Designing a minibinder against a Nitrospirota tetratricopeptide repeat protein

An arginine is the landmark of this site on a tetratricopeptide repeat protein from Nitrospirota. It projects from a helix beside a tyrosine, on a surface that mixes hydrophobic and charged side chains. The structures and binding outcomes described here all come from computation, and none has been measured.

Target sequence: MIRHSPISQAATLGIACLLLGLSGCAADPYQQRADVVKSHVESFYDSLKTDRVESALHANHKIEAMATEMGESIRKRMQQPGMNQPDQEWALLKTTNETAAENWMALARYFTVKKQYDQARTTYQRVISTYRSTNNGSYADQATRGLKDLEMLTPAPSK

Starting binder sequence: MSELTPEDRREIREAKRAIRELERRLEAASSSSGSSSSEKKKLLEAREKLEVLLAFGTGAMRAGEMSAAAFRRAKDKILAEV

Predicted starting complex, target first:
């Protein structure tokens, strides 16, 4: 039983609240991963704003690498006896894959606006090959339509 | 992390609506054998520019780097091309 004066208890609680605020609660590991993905998305768009395409590619490859790591983590967990349901990790994996696919689509459209049609085509083809076999095949369908639209924008071949 | 204002959200919705309208015009032009190749190309270029504006501009408005008015002016400039 704590035997403190009311003033002493109030000061102690005030200090503990400040220290707890600085030390914080244990971070949610899924929220931490989501925040890292978000920071890579910011890096992707910041790079494109300054026409640093290789930096943007690198940022989105990091997002894809995180999705690969999440998939491996889930596979390992499913092999363990008494394994718990990984619903939150599955949802994060799905969102991470969708984010990477959306960034590739944005990059392909960026190339199209810049009239860099070969790079736009290559980027659409990457979406098709990487995301065709997922339950989120709508991105592959969108990229297929993007390739068809590029034919309208591409100058007629000479010679 | 800043939040989008109601005016920012309105402009995003209007940009999405404009994209859908350009898609309808593109579909109509593709179904007509009489439509000019130049008209279809302009519609497609405008739609791609709006998609890029939407992707970059949403992030810029959330960060406070672009006003809703500036976003609207960029959208209107693109739409004036068609």
């Amino acid at each position: 039983m704590i035997r403190h004066s009311p003033i002493s208890q109030a000061a102690t609680l005030g200090i503990a609240c400040l220290l707890l605020g600085l030390s914080g609660c244990a971070a949610d590991p899924y929220q931490q991963r989501a925040d890292v993905v978000k920071s890579h998305v910011e890096s992707f768009y910041d790079s494109l704003k300054t026409d640093r395409v290789e930096s943007a590619l690198h940022a989105n490859h990091k997002i894809e690498a995180m999705a690969t790591e999440m998939g491996e983590s889930i596979r390992k967990r499913m092999q363990q006896p008494g394994m718990n349901q990984p619903d939150q990790e599955w949802a994060l994996l799905k969102t991470t894959n969708e984010t990477a696919a959306e960034n590739w689509m944005a990059l392909a459209r960026y190339f199209t606006v810049k009239k860099q049609y070969d790079q736009a085509r290559t980027t659409y083809q990457r979406v098709i090959s990487t995301y065709r076999s997922t339950n989120n095949g709508s991105y592959a369908d969108q990229a297929t339509r993007g390739l068809k639209d590029l034919e309208m924008l591409t100058p007629a071949p000479s010679k | 992390m800043s939040e989008l204002t109601p005016e920012d959200r309105r402009e995003i919705r209007e940009a999405k609506r404009a994209i859908r309208e350009l898609e309808r015009r593109l579909e109509a032009a593709s179904s007509s054998s009489g439509s000019s190749s130049s008209e279809k190309k302009k519609l497609l270029e405008a739609r791609e520019k709006l998609e890029v504006l939407l992707a970059f501009g949403t992030g810029a408005m959330r960060a406070g780097e672009m006003s809703a008015a500036a976003f609207r002016r960029a959208k209107d400039k693109i739409l004036a091309e068609v």

The 82-residue binder lays its second helix across the site, with target Arg109 near the middle. Target Met152 and Leu153 meet the early part of that helix, and target Tyr45, Leu48 and Tyr110 meet the later part. Every substitution is in the binder, and each mutant is built from and compared with the incumbent, the best design so far.

1. What do p.Glu51Phe and p.Phe56Tyr do in the second helix? The mutant ranks worse. Binder Phe51 still touches target Arg109 but cannot keep the glutamate's salt bridge. Binder Phe56 lay against target Tyr45, Leu48, Lys49 and Tyr110, whereas Tyr56 retains only Tyr45. The added hydroxyl may fit this largely hydrophobic patch poorly, although either substitution could be responsible.

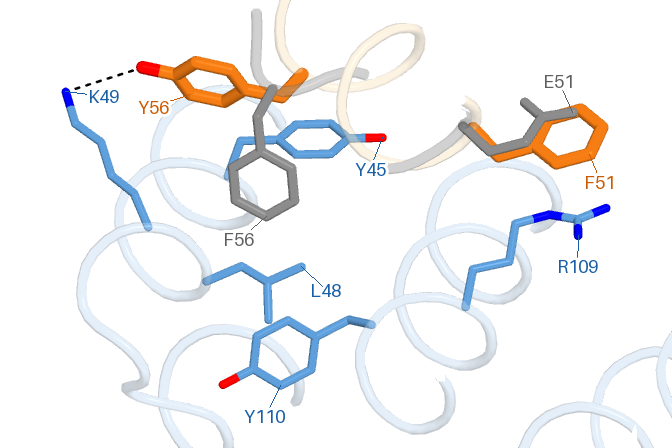
Close-up of p.Glu51Phe and p.Phe56Tyr with target Tyr45, Leu48, Arg109 and Tyr110, showing old side chains in gray, new ones in orange and target residues in blue. These views use one predicted model apiece and draw its polar contacts as dashes; the text goes by what most predictions agree on, which may be fewer bonds.

2. How does the binder fare with p.Leu44Lys and p.Arg47Ile? The calculation strongly disfavors the pair. No reliable bound arrangement emerges, so only the old contacts offer clues. Binder Leu44 nestled against target Asp149, Met152 and Leu153, and a charged lysine plausibly suits that mostly nonpolar spot less well. Removing binder Arg47 from beside the like charge of target Arg109 does not rescue the mutant.

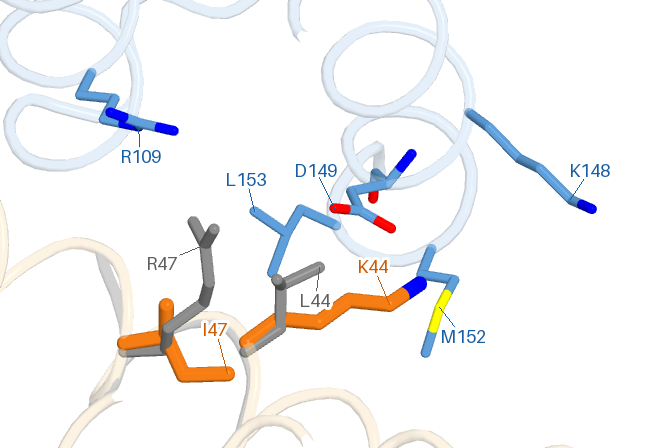
The p.Leu44Lys and p.Arg47Ile mutant laid onto the earlier pose, with target Arg109, Asp149, Met152 and Leu153.

3. What follows from p.Arg47His with p.Glu51Phe? This is a far poorer predicted binder. Both original residues sat near target Arg109, the arginine as a like charge and the glutamate as a salt-bridge partner. The mutant cannot be placed with confidence, leaving it unclear which new ring is the problem. The starting design remains the incumbent.

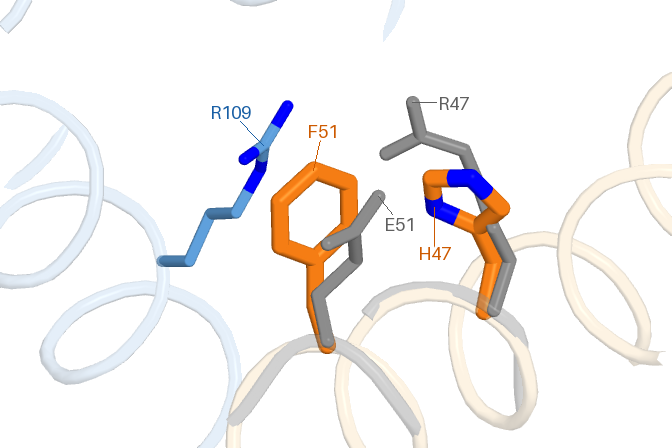
The p.Arg47His and p.Glu51Phe mutant laid onto the earlier pose, with target Arg109.

4. What is the effect of p.Lys41Arg and p.Gly59His, at opposite ends of the contact surface? The modelled interface improves greatly. Binder Arg41 keeps the lysine's contact with target Leu153 and adds hydrogen bonds to the backbone of Met152 and Leu153, a task suited to its guanidinium group. Binder Gly59 had no lasting contact, but His59 rests against target Glu42 and Tyr45. Binder Phe56 loses touch with target Lys49. Either addition could explain the gain, and both are carried forward in the new incumbent.

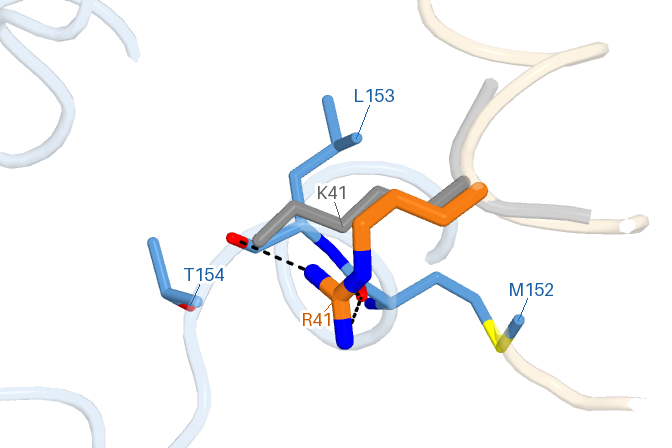
Close-up of p.Lys41Arg with target Met152, Leu153 and Thr154.

5. Where do p.Arg47Met and p.Val52Ser leave the design? It ranks far worse, with no dependable pose. In the incumbent, binder Arg47 forms a salt bridge with target Asp149, and binder Val52 fits against target Arg109 and Val113. Methionine cannot pair with a charge, and serine is smaller and more polar than valine, so either loss might unsettle the middle of the interface.

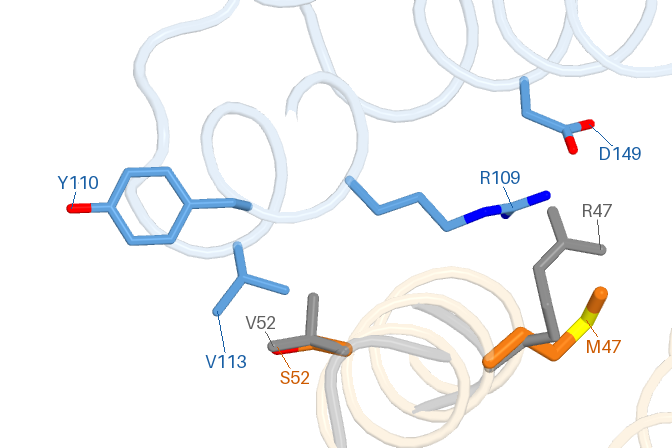
The p.Arg47Met and p.Val52Ser mutant laid onto the earlier pose, with target Arg109, Val113 and Asp149.

6. How does p.Arg41Glu with p.Phe56Met compare? The ranking is essentially unchanged, and the incumbent stays. Binder Glu41 touches target Leu153 but loses the backbone hydrogen bonds. Binder Met56 keeps target Tyr45 and Leu48 while trading Tyr110 for Lys49, and binder Glu48 loses its salt bridge to target Arg109. A flexible hydrophobic chain seems able to stand in for the ring, and the Arg41 hydrogen bonds appear dispensable in this combination.

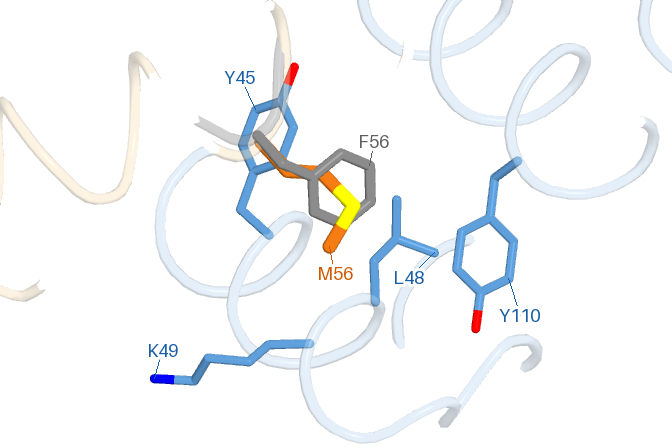
Close-up of p.Phe56Met with target Tyr45, Leu48, Lys49 and Tyr110.

7. What happens with p.Arg47Asn and p.Glu48Leu? The calculation has no clear preference, so neither is kept. Binder Asn47 makes no steady contact, giving up the bridge to target Asp149. Binder Leu48 leans on target Arg109, whereas the glutamate paired with that residue and touched Thr112. Each old charge also had a like charge nearby, Arg47 facing target Arg109 and Glu48 facing target Asp149, so lost attraction and relieved repulsion may roughly cancel.

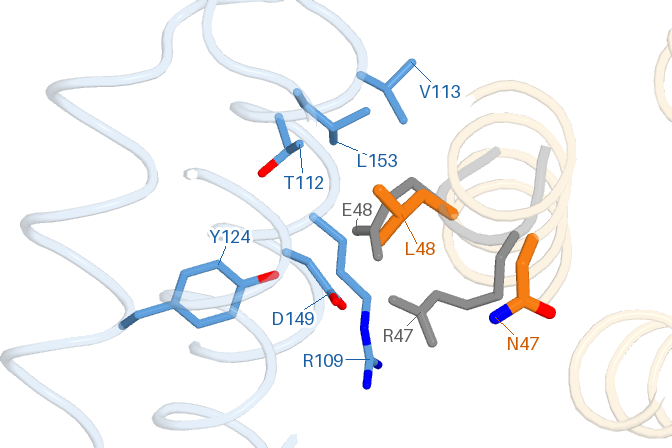
Close-up of p.Arg47Asn and p.Glu48Leu with target Arg109, Thr112 and Asp149.

8. What comes of p.Lys49Glu with p.His59Gly? The modelled interface deteriorates sharply. Binder residue 49 touches target Val113 with either charge, while the return to glycine at 59 removes the contacts with target Glu42 and Tyr45. That points to the histidine as valuable, though the charge reversal could also contribute.

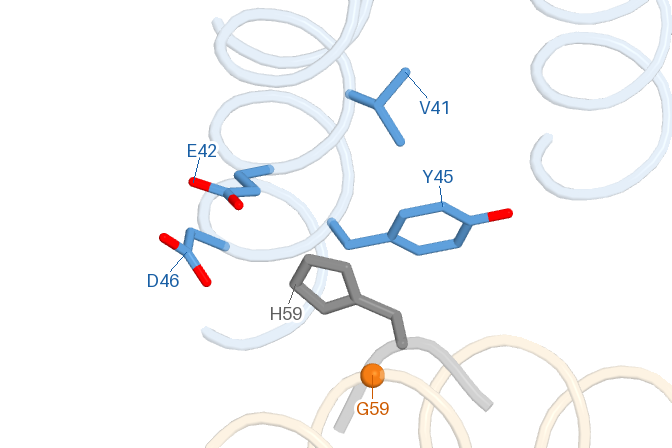
Close-up of p.His59Gly with target Glu42, Tyr45 and Asp46.

9. How are p.Arg41Glu and p.Glu48Gln judged together? They make a poorer predicted binder. This time binder Glu41 has no steady hold on the target. Binder Gln48 stays against target Thr112 and exchanges the Arg109 salt bridge for a hydrogen bond to Asp149. Elsewhere, binder His59 gains target Val41, but contacts with target Leu153, Val113 and Tyr110 lapse, and binder Arg47 nears the like charge of target Arg145. This scattered loosening may account for the decline.

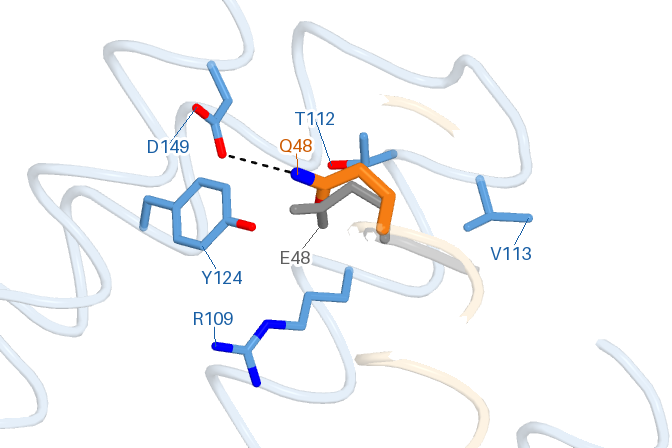
Close-up of p.Glu48Gln with target Arg109, Thr112 and Asp149.

10. What do p.Glu48Thr and p.Glu51Tyr bring? The mutant is favored by the calculation. Both salt bridges to target Arg109 disappear, yet binder Thr48 fits against target Arg109 and Thr112, and binder Tyr51 lies against Arg109. Threonine also removes a negative charge from beside target Asp149. Close packing with less repulsion can apparently outweigh ion pairs here. Both substitutions pass into the new incumbent.

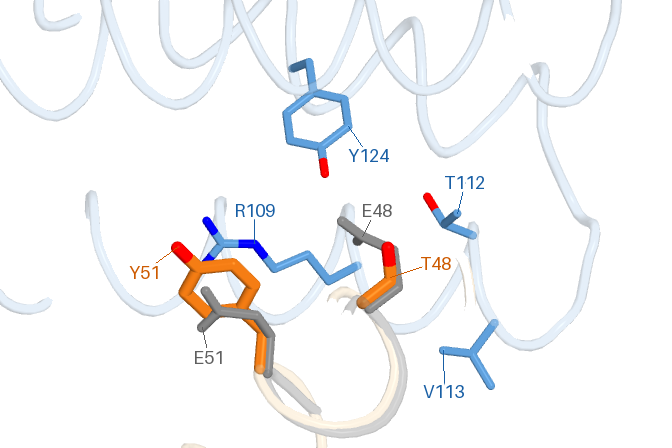
Close-up of p.Glu48Thr and p.Glu51Tyr with target Arg109, Thr112 and Val113.

11. How does the design respond to p.Ala55Val and p.Phe56Asn? It is heavily disfavored by the calculation. Binder Val55 meets target Tyr45 as alanine did, but binder Asn56 only grazes target Tyr45, Leu48 and Tyr110. Binder Glu45 also loses its bridge to target Lys115, and binder His59 its contact with target Glu42. A small polar amide probably leaves the hydrophobic patch poorly covered, though valine's extra bulk may share the blame.

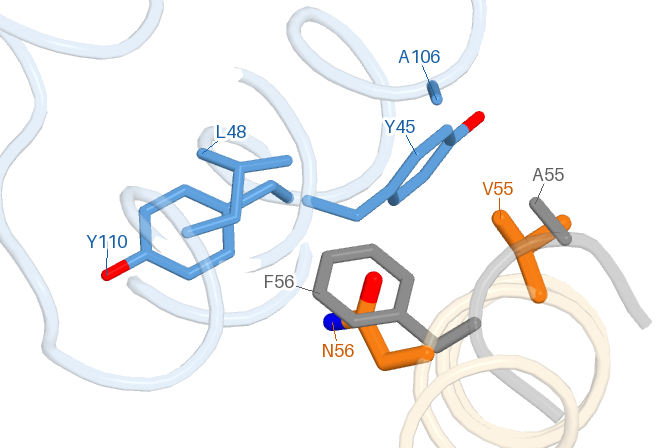
Close-up of p.Ala55Val and p.Phe56Asn with target Tyr45, Leu48 and Tyr110.

12. What results from p.Tyr51Glu with p.Ala63Lys? The mutant ranks level with the incumbent and is not adopted. Binder Glu51 stays against target Arg109 and restores the salt bridge. Binder Lys63 reaches where alanine did not, pairing with target Glu42 and Asp46 but approaching the like charge of target Lys49. The tie hints that Thr48 matters more than Tyr51, although Lys63 could be masking a loss.

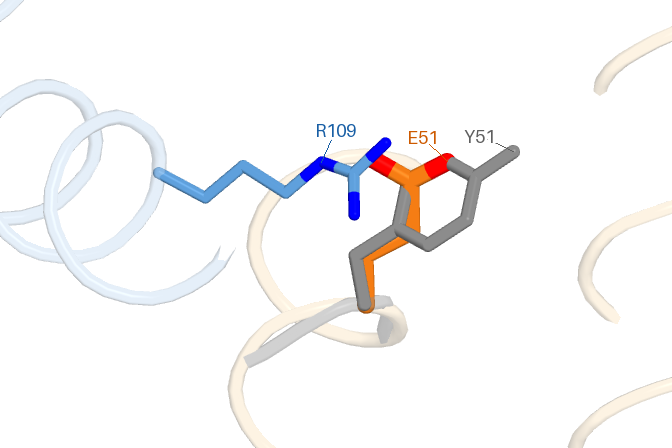
Close-up of p.Tyr51Glu with target Arg109.

13. What about p.Glu23Gln in the first helix and p.Ser37Lys in the second? Predicted binding is about the same. Binder residue 23 stays clear of the target in either form, and binder Lys37 merely brushes target Met152, which serine did not steadily reach. Such a glancing contact probably adds little, and the incumbent stands.

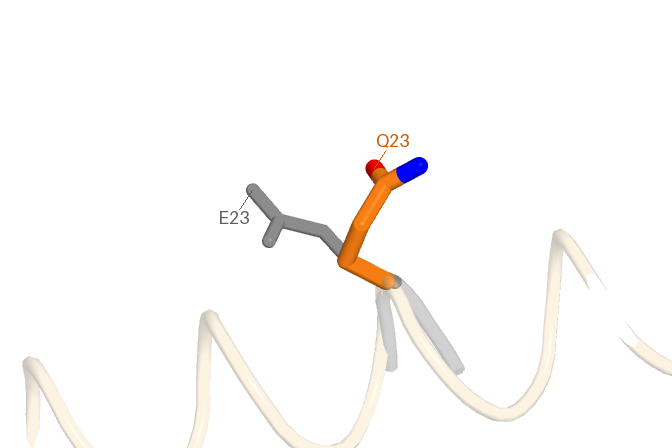
Close-up of p.Glu23Gln, with no target residue near enough to draw.

14. How do p.Glu23Gln and p.Ser30Gln, both in the first helix, turn out? The modelled interface holds steady, and neither is retained. Binder Gln23 again finds no partner, while the longer side chain at binder position 30 just skims target Met152. Both positions seem too peripheral for these substitutions to matter.

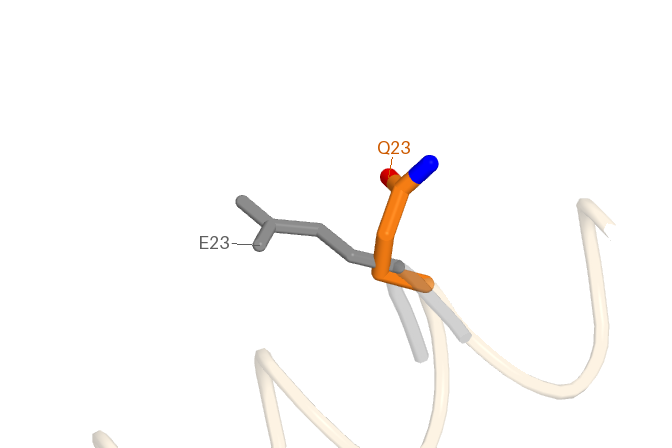
Close-up of p.Glu23Gln, which lies too far from the target for any of its residues to appear.

15. What does combining p.Ser37Lys with p.Ala63Lys do? The calculation finds little difference. Binder Lys37 again grazes target Met152, binder Lys63 gains a salt bridge to target Asp46, and binder Thr48 picks up target Val113. The new contacts bring no clear reward, perhaps because ion pairs at the rim compete with water.

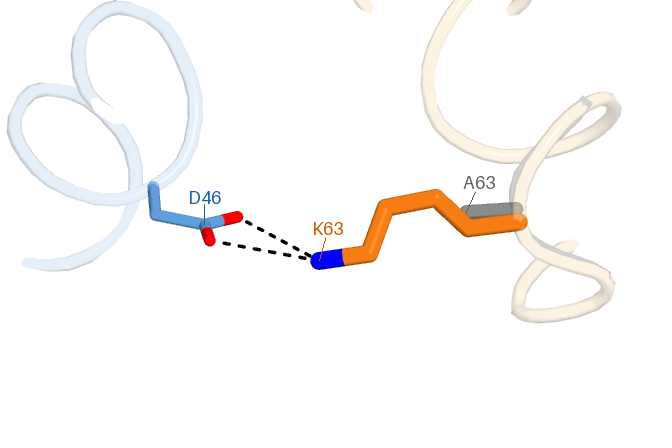
Close-up of p.Ala63Lys with target Asp46.

The best design overall is mutant 10, carrying p.Lys41Arg, p.Glu48Thr, p.Glu51Tyr and p.Gly59His. It is a far better predicted binder than the starting design, and its interface is modelled with confidence.

Final binder sequence: MSELTPEDRREIREAKRAIRELERRLEAASSSSGSSSSEKRKLLEARTKLYVLLAFGTHAMRAGEMSAAAFRRAKDKILAEV

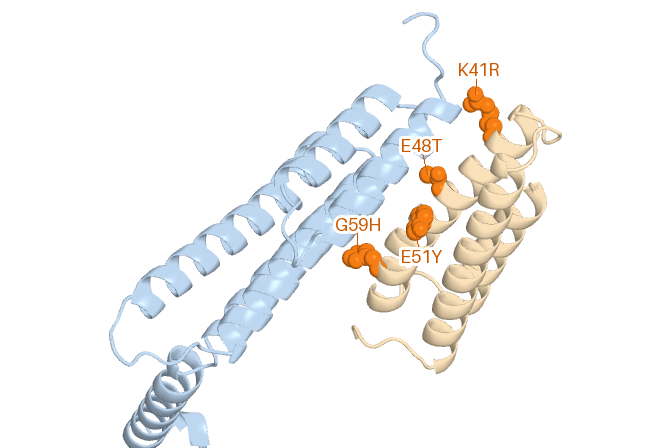
The whole final complex, with the target in pale blue, the binder in pale orange and side chains that differ from the start as orange spheres.

What does this target want from a binder? The predictions favor a helix that covers the site from end to end, though paired substitutions leave each position's share uncertain. At one end, they favor leucine at binder position 44 against target Asp149 and Met152, with arginine at 41 reaching the backbone of target Met152 and Leu153. In the middle, they favor uncharged Thr48 and Val52 around target Arg109, with either tyrosine or glutamate at 51. Binder Glu45 and Arg47 supply salt bridges to target Lys115 and Asp149. At the other end, they favor a large hydrophobic residue at 56, phenylalanine or possibly methionine, against target Tyr45 and Leu48, and histidine at 59 over target Glu42 and Tyr45.

The substitutions to avoid are those in disfavored mutants, chiefly lysine at 44, serine at 52, tyrosine or asparagine at 56, and glutamate at 49 together with glycine at 59. Replacing Arg47 is risky, having been tolerated only as asparagine alongside Leu48. Extra contacts at the rim offer no clear predicted gain.